Scientist: The target is a thioredoxin family protein from an Acidimicrobiaceae bacterium.

Target sequence: MELKVLYIDGCPNSASLIAKVRRIITDREDVSFEAVLVDDNNLARIANFHGSPTLLVNGRDPFWSGELSSYTEGLACRVFLDHQGKPIATPSDADLKRIIIARTD

Starting minibinder: QILIKSSYKYIYVRLRLKNKNGRPRYMIFEYPKKIEDDERVFRRFKAFLEIFLEDHPDFDLSEEEIKQLARELLELYKKEQ

Colleague: All structures and outcomes here are computed predictions, with nothing measured in a lab.

Scientist: What does Y26L+F48K+D55A do to the binder?

Colleague: Predicted affinity is far lower, with no reliable pose. Originally, Y26 pairs its backbone with the target's C77, D55 touches target P12, and F48 rests on target V79, L81 and P87. Lysine probably suits that hydrophobic patch poorly, though the edits aren't separated.

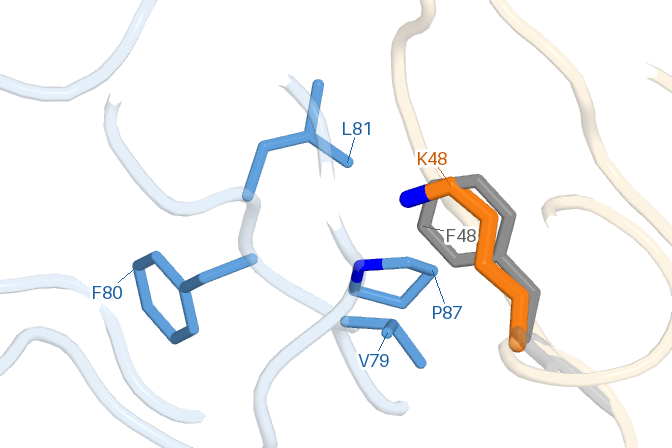
F48K beside target V79, F80, L81 and P87, with the old side chain gray, the new one orange and target residues blue. Throughout, dashed lines are the polar contacts of just the one model drawn; the discussion ignores those that don't recur across predictions.

Scientist: And E30L+A47K?

Colleague: Computed binding goes down sharply. Leucine cannot make E30's side-chain hydrogen bonds to the target's S65, and K47 loses alanine's contact with target P87. The binder docks differently, pairing L30's backbone with target Y71 and E73.

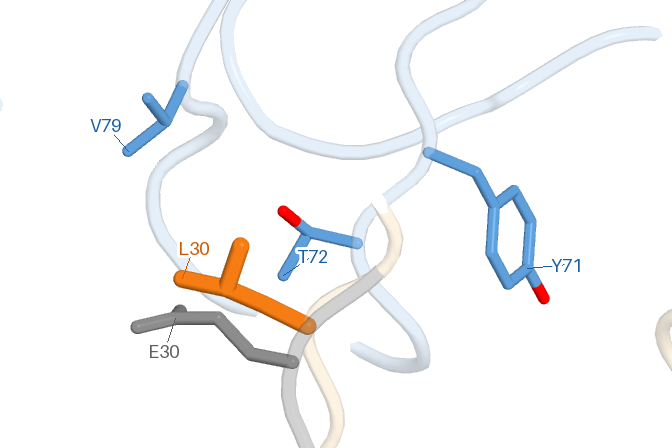
E30L near target Y71, T72 and V79, with the old binder laid onto the new pose.

Scientist: How about K5G+Y31W?

Colleague: A large predicted loss, without a dependable pose. Glycine removes the strand side chain lying against the target's Y71, while tryptophan may be too bulky where Y31 meets target L81.

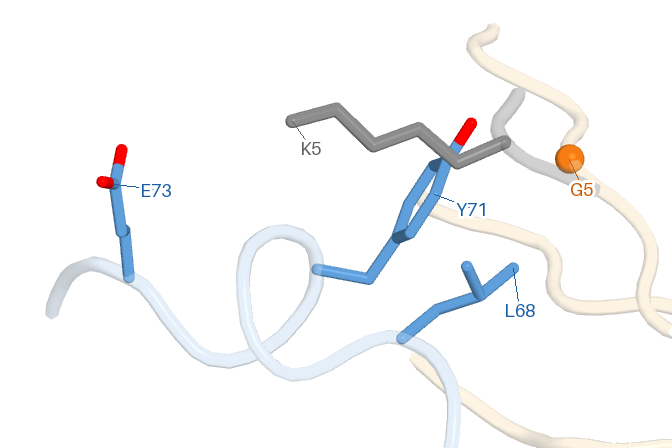
K5G near target L68, Y71 and E73.

Scientist: What happens with K34I+R44N?

Colleague: Predicted affinity is higher, and this mutant becomes the reference. Loop position 34 has no stable target contact either way. In the first helix, N44 still touches the target's P87 but gives up arginine's hydrogen bonds to the Q84 and G85 backbone. The contacts don't explain the gain.

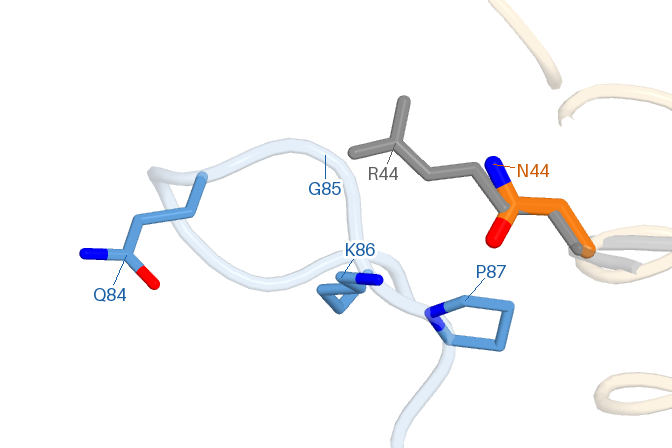
R44N beside target Q84, G85, K86 and P87.

Scientist: What about I28Y+F48W?

Colleague: That is expected to hurt badly, and no convincing pose emerges. I28, on the third strand, packs against the target's A76 and R78 and pairs its backbone with C77 and V79. Larger rings here and in place of F48 may crowd the interface.

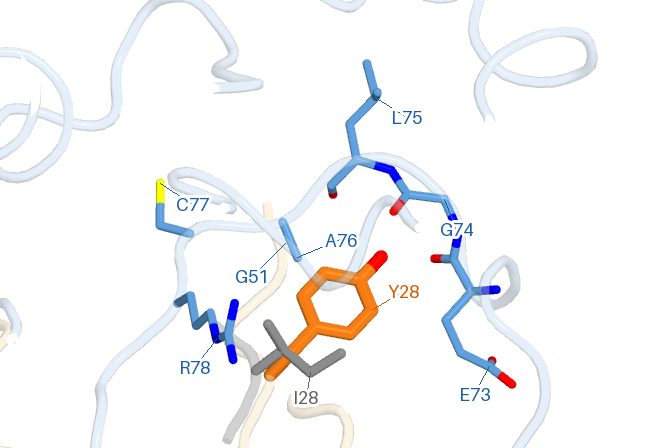
I28Y near target G51 and E73 through R78, with the mutant laid onto the earlier pose.

Scientist: And Y12V+I28N+F29M?

Colleague: Computed binding goes down. V12 loses a hydrogen bond to the target's S65 but keeps W64 and L68 and adds Y71. N28 retains the backbone pairing without isoleucine's packing. M29 reaches target V79, L81 and P87 while binder F48 loses L81, so the new contacts may displace better ones.

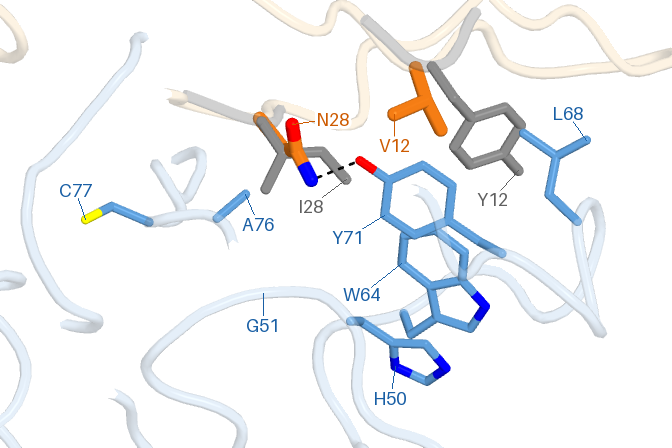
I28N and Y12V near target H50, G51, W64, L68, Y71, A76 and C77.

Scientist: How does S6G+R25K fare?

Colleague: Predicted affinity is much lower. S6 only grazed the target's L68, but R25 hydrogen-bonded to the target's G10 backbone and touched C77. Neither replacement holds a contact, and the pose shifts. Lysine's shorter reach or glycine's flexibility in the first strand could be responsible.

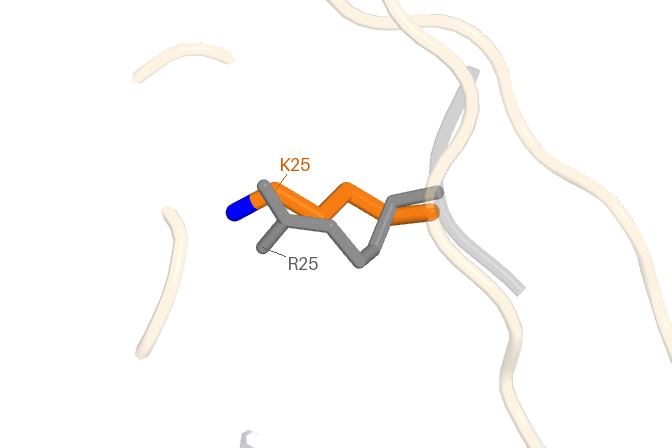
R25K with the old binder laid onto the new pose and no target residue close enough to draw.

Scientist: What does L3Y+Y26W+P32E give?

Colleague: A steep predicted loss, which the contacts hardly explain. W26 keeps tyrosine's contacts with the target's A76 and C77, and positions 3 and 32 only brush the target before and after. Binder R25 does lose its hydrogen bond to target G10.

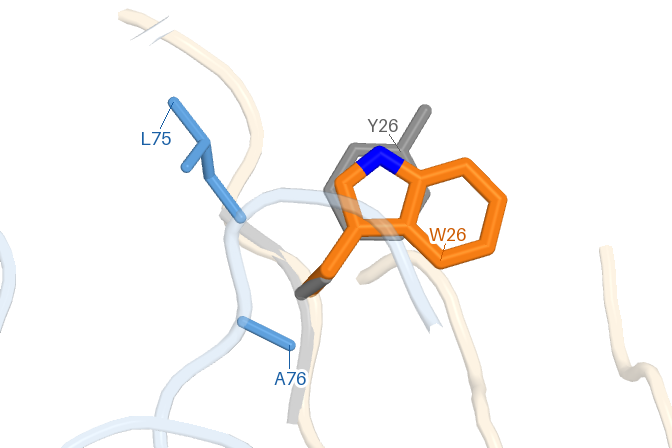
Y26W beside target L75 and A76.

Scientist: And R14G+E30R+Y31F?

Colleague: Computed binding goes far down, leaving no trustworthy pose. Glycine removes the side chain that hydrogen-bonded to the target's E73 backbone, arginine reverses the charge facing target S65, and phenylalanine drops a hydroxyl near target L81. Any of these could contribute.

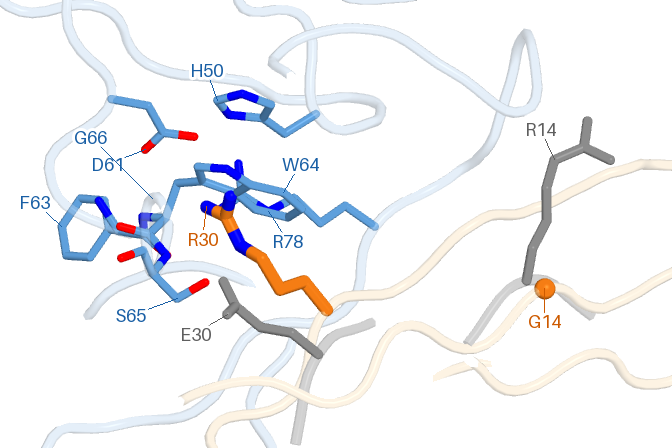
E30R and R14G near target H50, F63, W64, S65 and R78, with the mutant laid onto the earlier pose.

Scientist: What about K5R+I28Q?

Colleague: Predicted affinity is about the same, so the reference stays. R5 moves from the target's L68 to hydrogen-bond with Y71. Q28 keeps the strand pairing and bonds to the target's H50 backbone, but loses R78. Binder M27 also loses target V79, so gains and losses may cancel.

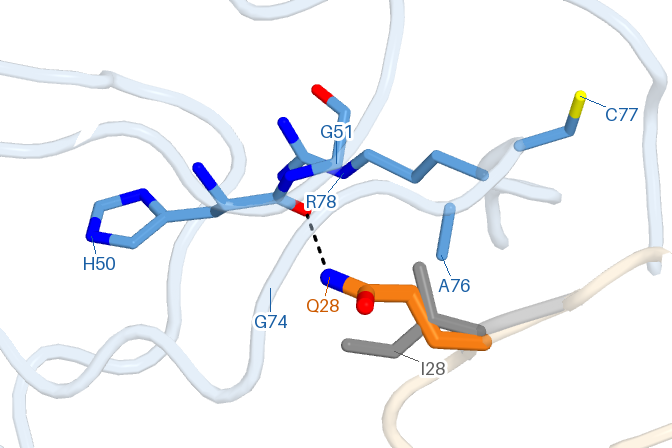
I28Q near target H50, G51, G74, A76, C77 and R78.

Scientist: And E30P+F52L+H56F?

Colleague: It is expected to hurt greatly. P30 loses the target's W64 and S65, and proline generally disrupts strands. L52 no longer reaches target C77. F56 still touches target P12, but loses C77 and histidine's hydrogen bond to G10.

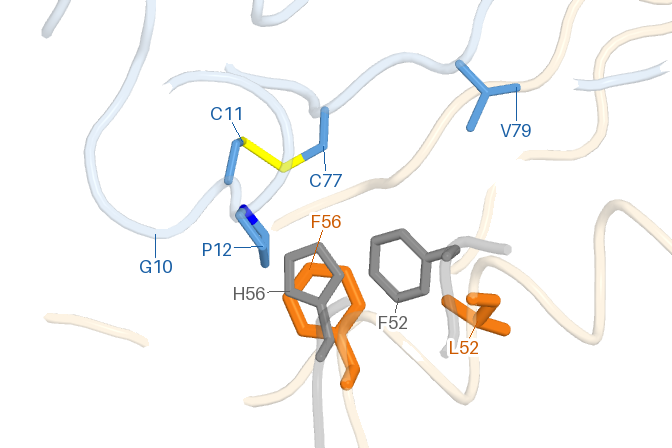
H56F and F52L near target G10, C11, P12, C77 and V79.

Scientist: How about Y12V+R14T+D55A?

Colleague: A predicted gain, making this the new reference. On the second strand, V12 packs against the target's W64, L68 and Y71, and T14 hydrogen-bonds to target E73 itself rather than its backbone. A55 only skims target P12 and N13. Compact, strand-favoring residues may fit better, but no edit is isolated. Both Y12V and D55A also appeared in losing mutants, so their partners matter.

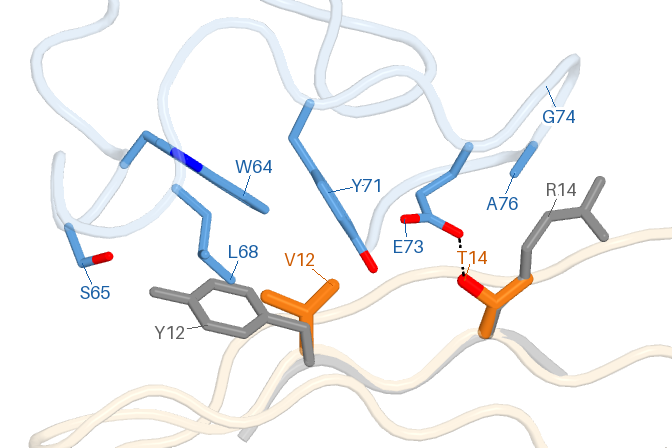
Y12V and R14T near target W64, S65, L68, Y71 and E73.

Scientist: What does F29M+Y31A+E65Q do?

Colleague: Predicted affinity is far lower. A31 nearly loses the target's L81, and binder position 65 has no steady contact either way. M29 again settles on target V79, L81 and P87, while binder M27 loses V79 and F48 loses L81. That looks like an unfavorable exchange.

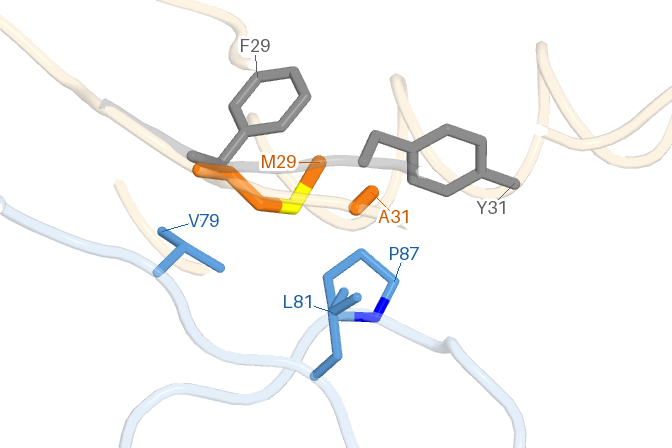
F29M and Y31A beside target V79, L81 and P87.

Scientist: And V13I+I28Q?

Colleague: Computed binding goes down. Position 13 makes no lasting target contact. Q28 again bonds to the target's H50 backbone, but now sheds all packing on E73, A76 and R78. It kept A76 in the earlier, neutral mutant, which might explain the difference, though V13I could also matter.

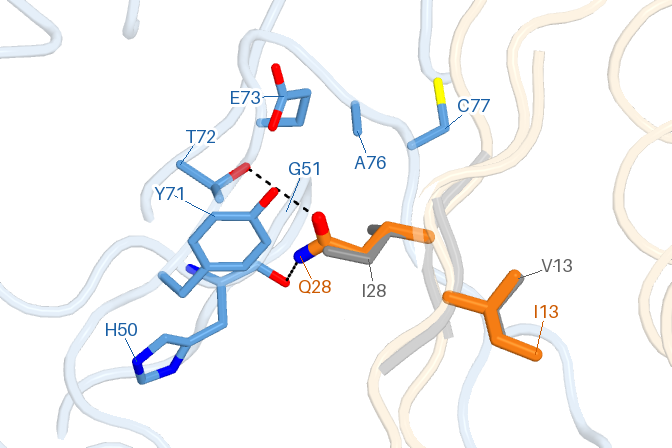
I28Q and V13I near target H50, G51, Y71, E73, A76 and C77.

Scientist: What happens with S6P+K9R?

Colleague: Essentially no predicted change, and the reference stands. Position 6 stays clear of the target. R9 adds a salt bridge and a backbone hydrogen bond to target E67, which lysine only grazed. Water may weaken these loop contacts, or proline may offset them.

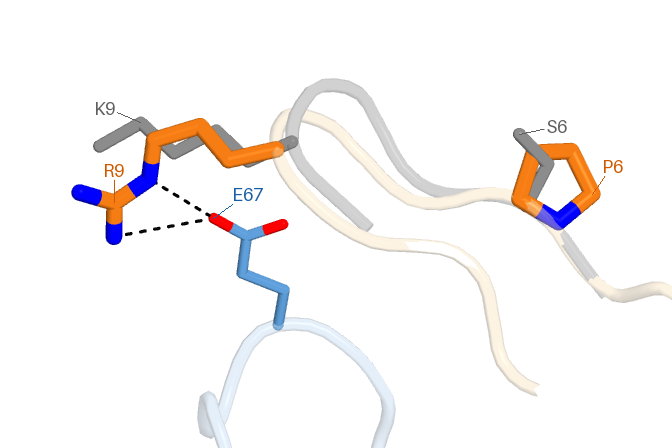
K9R and S6P near target E67.

Scientist: And M27H+A47S?

Colleague: A large predicted loss. H27 moves from the target's V79 to C77, while S47 stays against target P87. Binder F48 loses target L81, and F52 loses C77. Polar replacements probably suit this hydrophobic surface poorly.

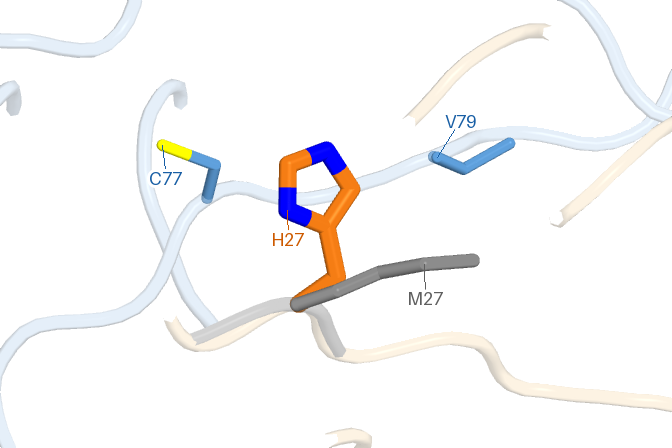
M27H beside target C77 and V79.

Scientist: What about R40K+F52I?

Colleague: Computed binding goes down steeply. K40 loses arginine's faint contact with the target's Q84. I52 touches target V79 instead of C77, and binder M27 makes the opposite switch. As with leucine, the smaller side chain may lack phenylalanine's reach.

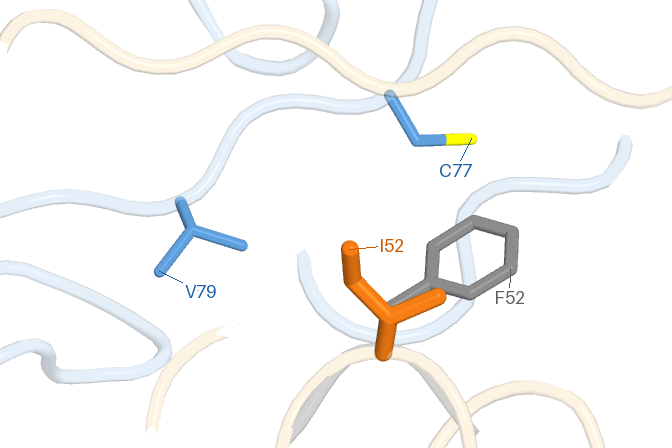
F52I beside target C77 and V79.

Scientist: Which design comes out best?

Colleague: The one carrying Y12V+R14T+K34I+R44N+D55A, with a confidently modelled interface and higher predicted affinity than the start.

Final sequence: QILIKSSYKYIVVTLRLKNKNGRPRYMIFEYPKIIEDDERVFRNFKAFLEIFLEAHPDFDLSEEEIKQLARELLELYKKEQ

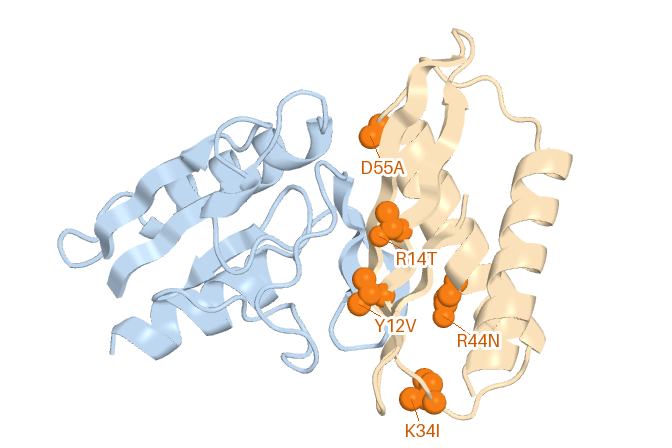
The final complex, with the target pale blue, the binder pale orange and changed side chains as orange spheres.

Scientist: So what does this target want from a binder?

Colleague: The predictions favor a strand pairing with the target's C77 and V79 through binder Y26 and I28, with compact hydrophobic packing at 28. Binder M27, Y31, A47, F48 and I51 supply nonpolar cover for the target's V79, L81 and P87, while aromatic F52 reaches C77.

Around that core, they favor hydrogen bonds from binder E30 to target S65 and from H56 to the target's G10 backbone. They also favor a small hydrophobe at binder 12, against target W64, L68 and Y71, together with a short polar residue at 14 facing target E73.

They disfavor mutants with polar or charged residues on the hydrophobic patch, larger rings at 28 and 48, glycine in the strands, or replacements for E30 or F52. Extra contacts from position 29 also accompany predicted losses. Since every mutant combines edits, these single-position preferences remain inferences.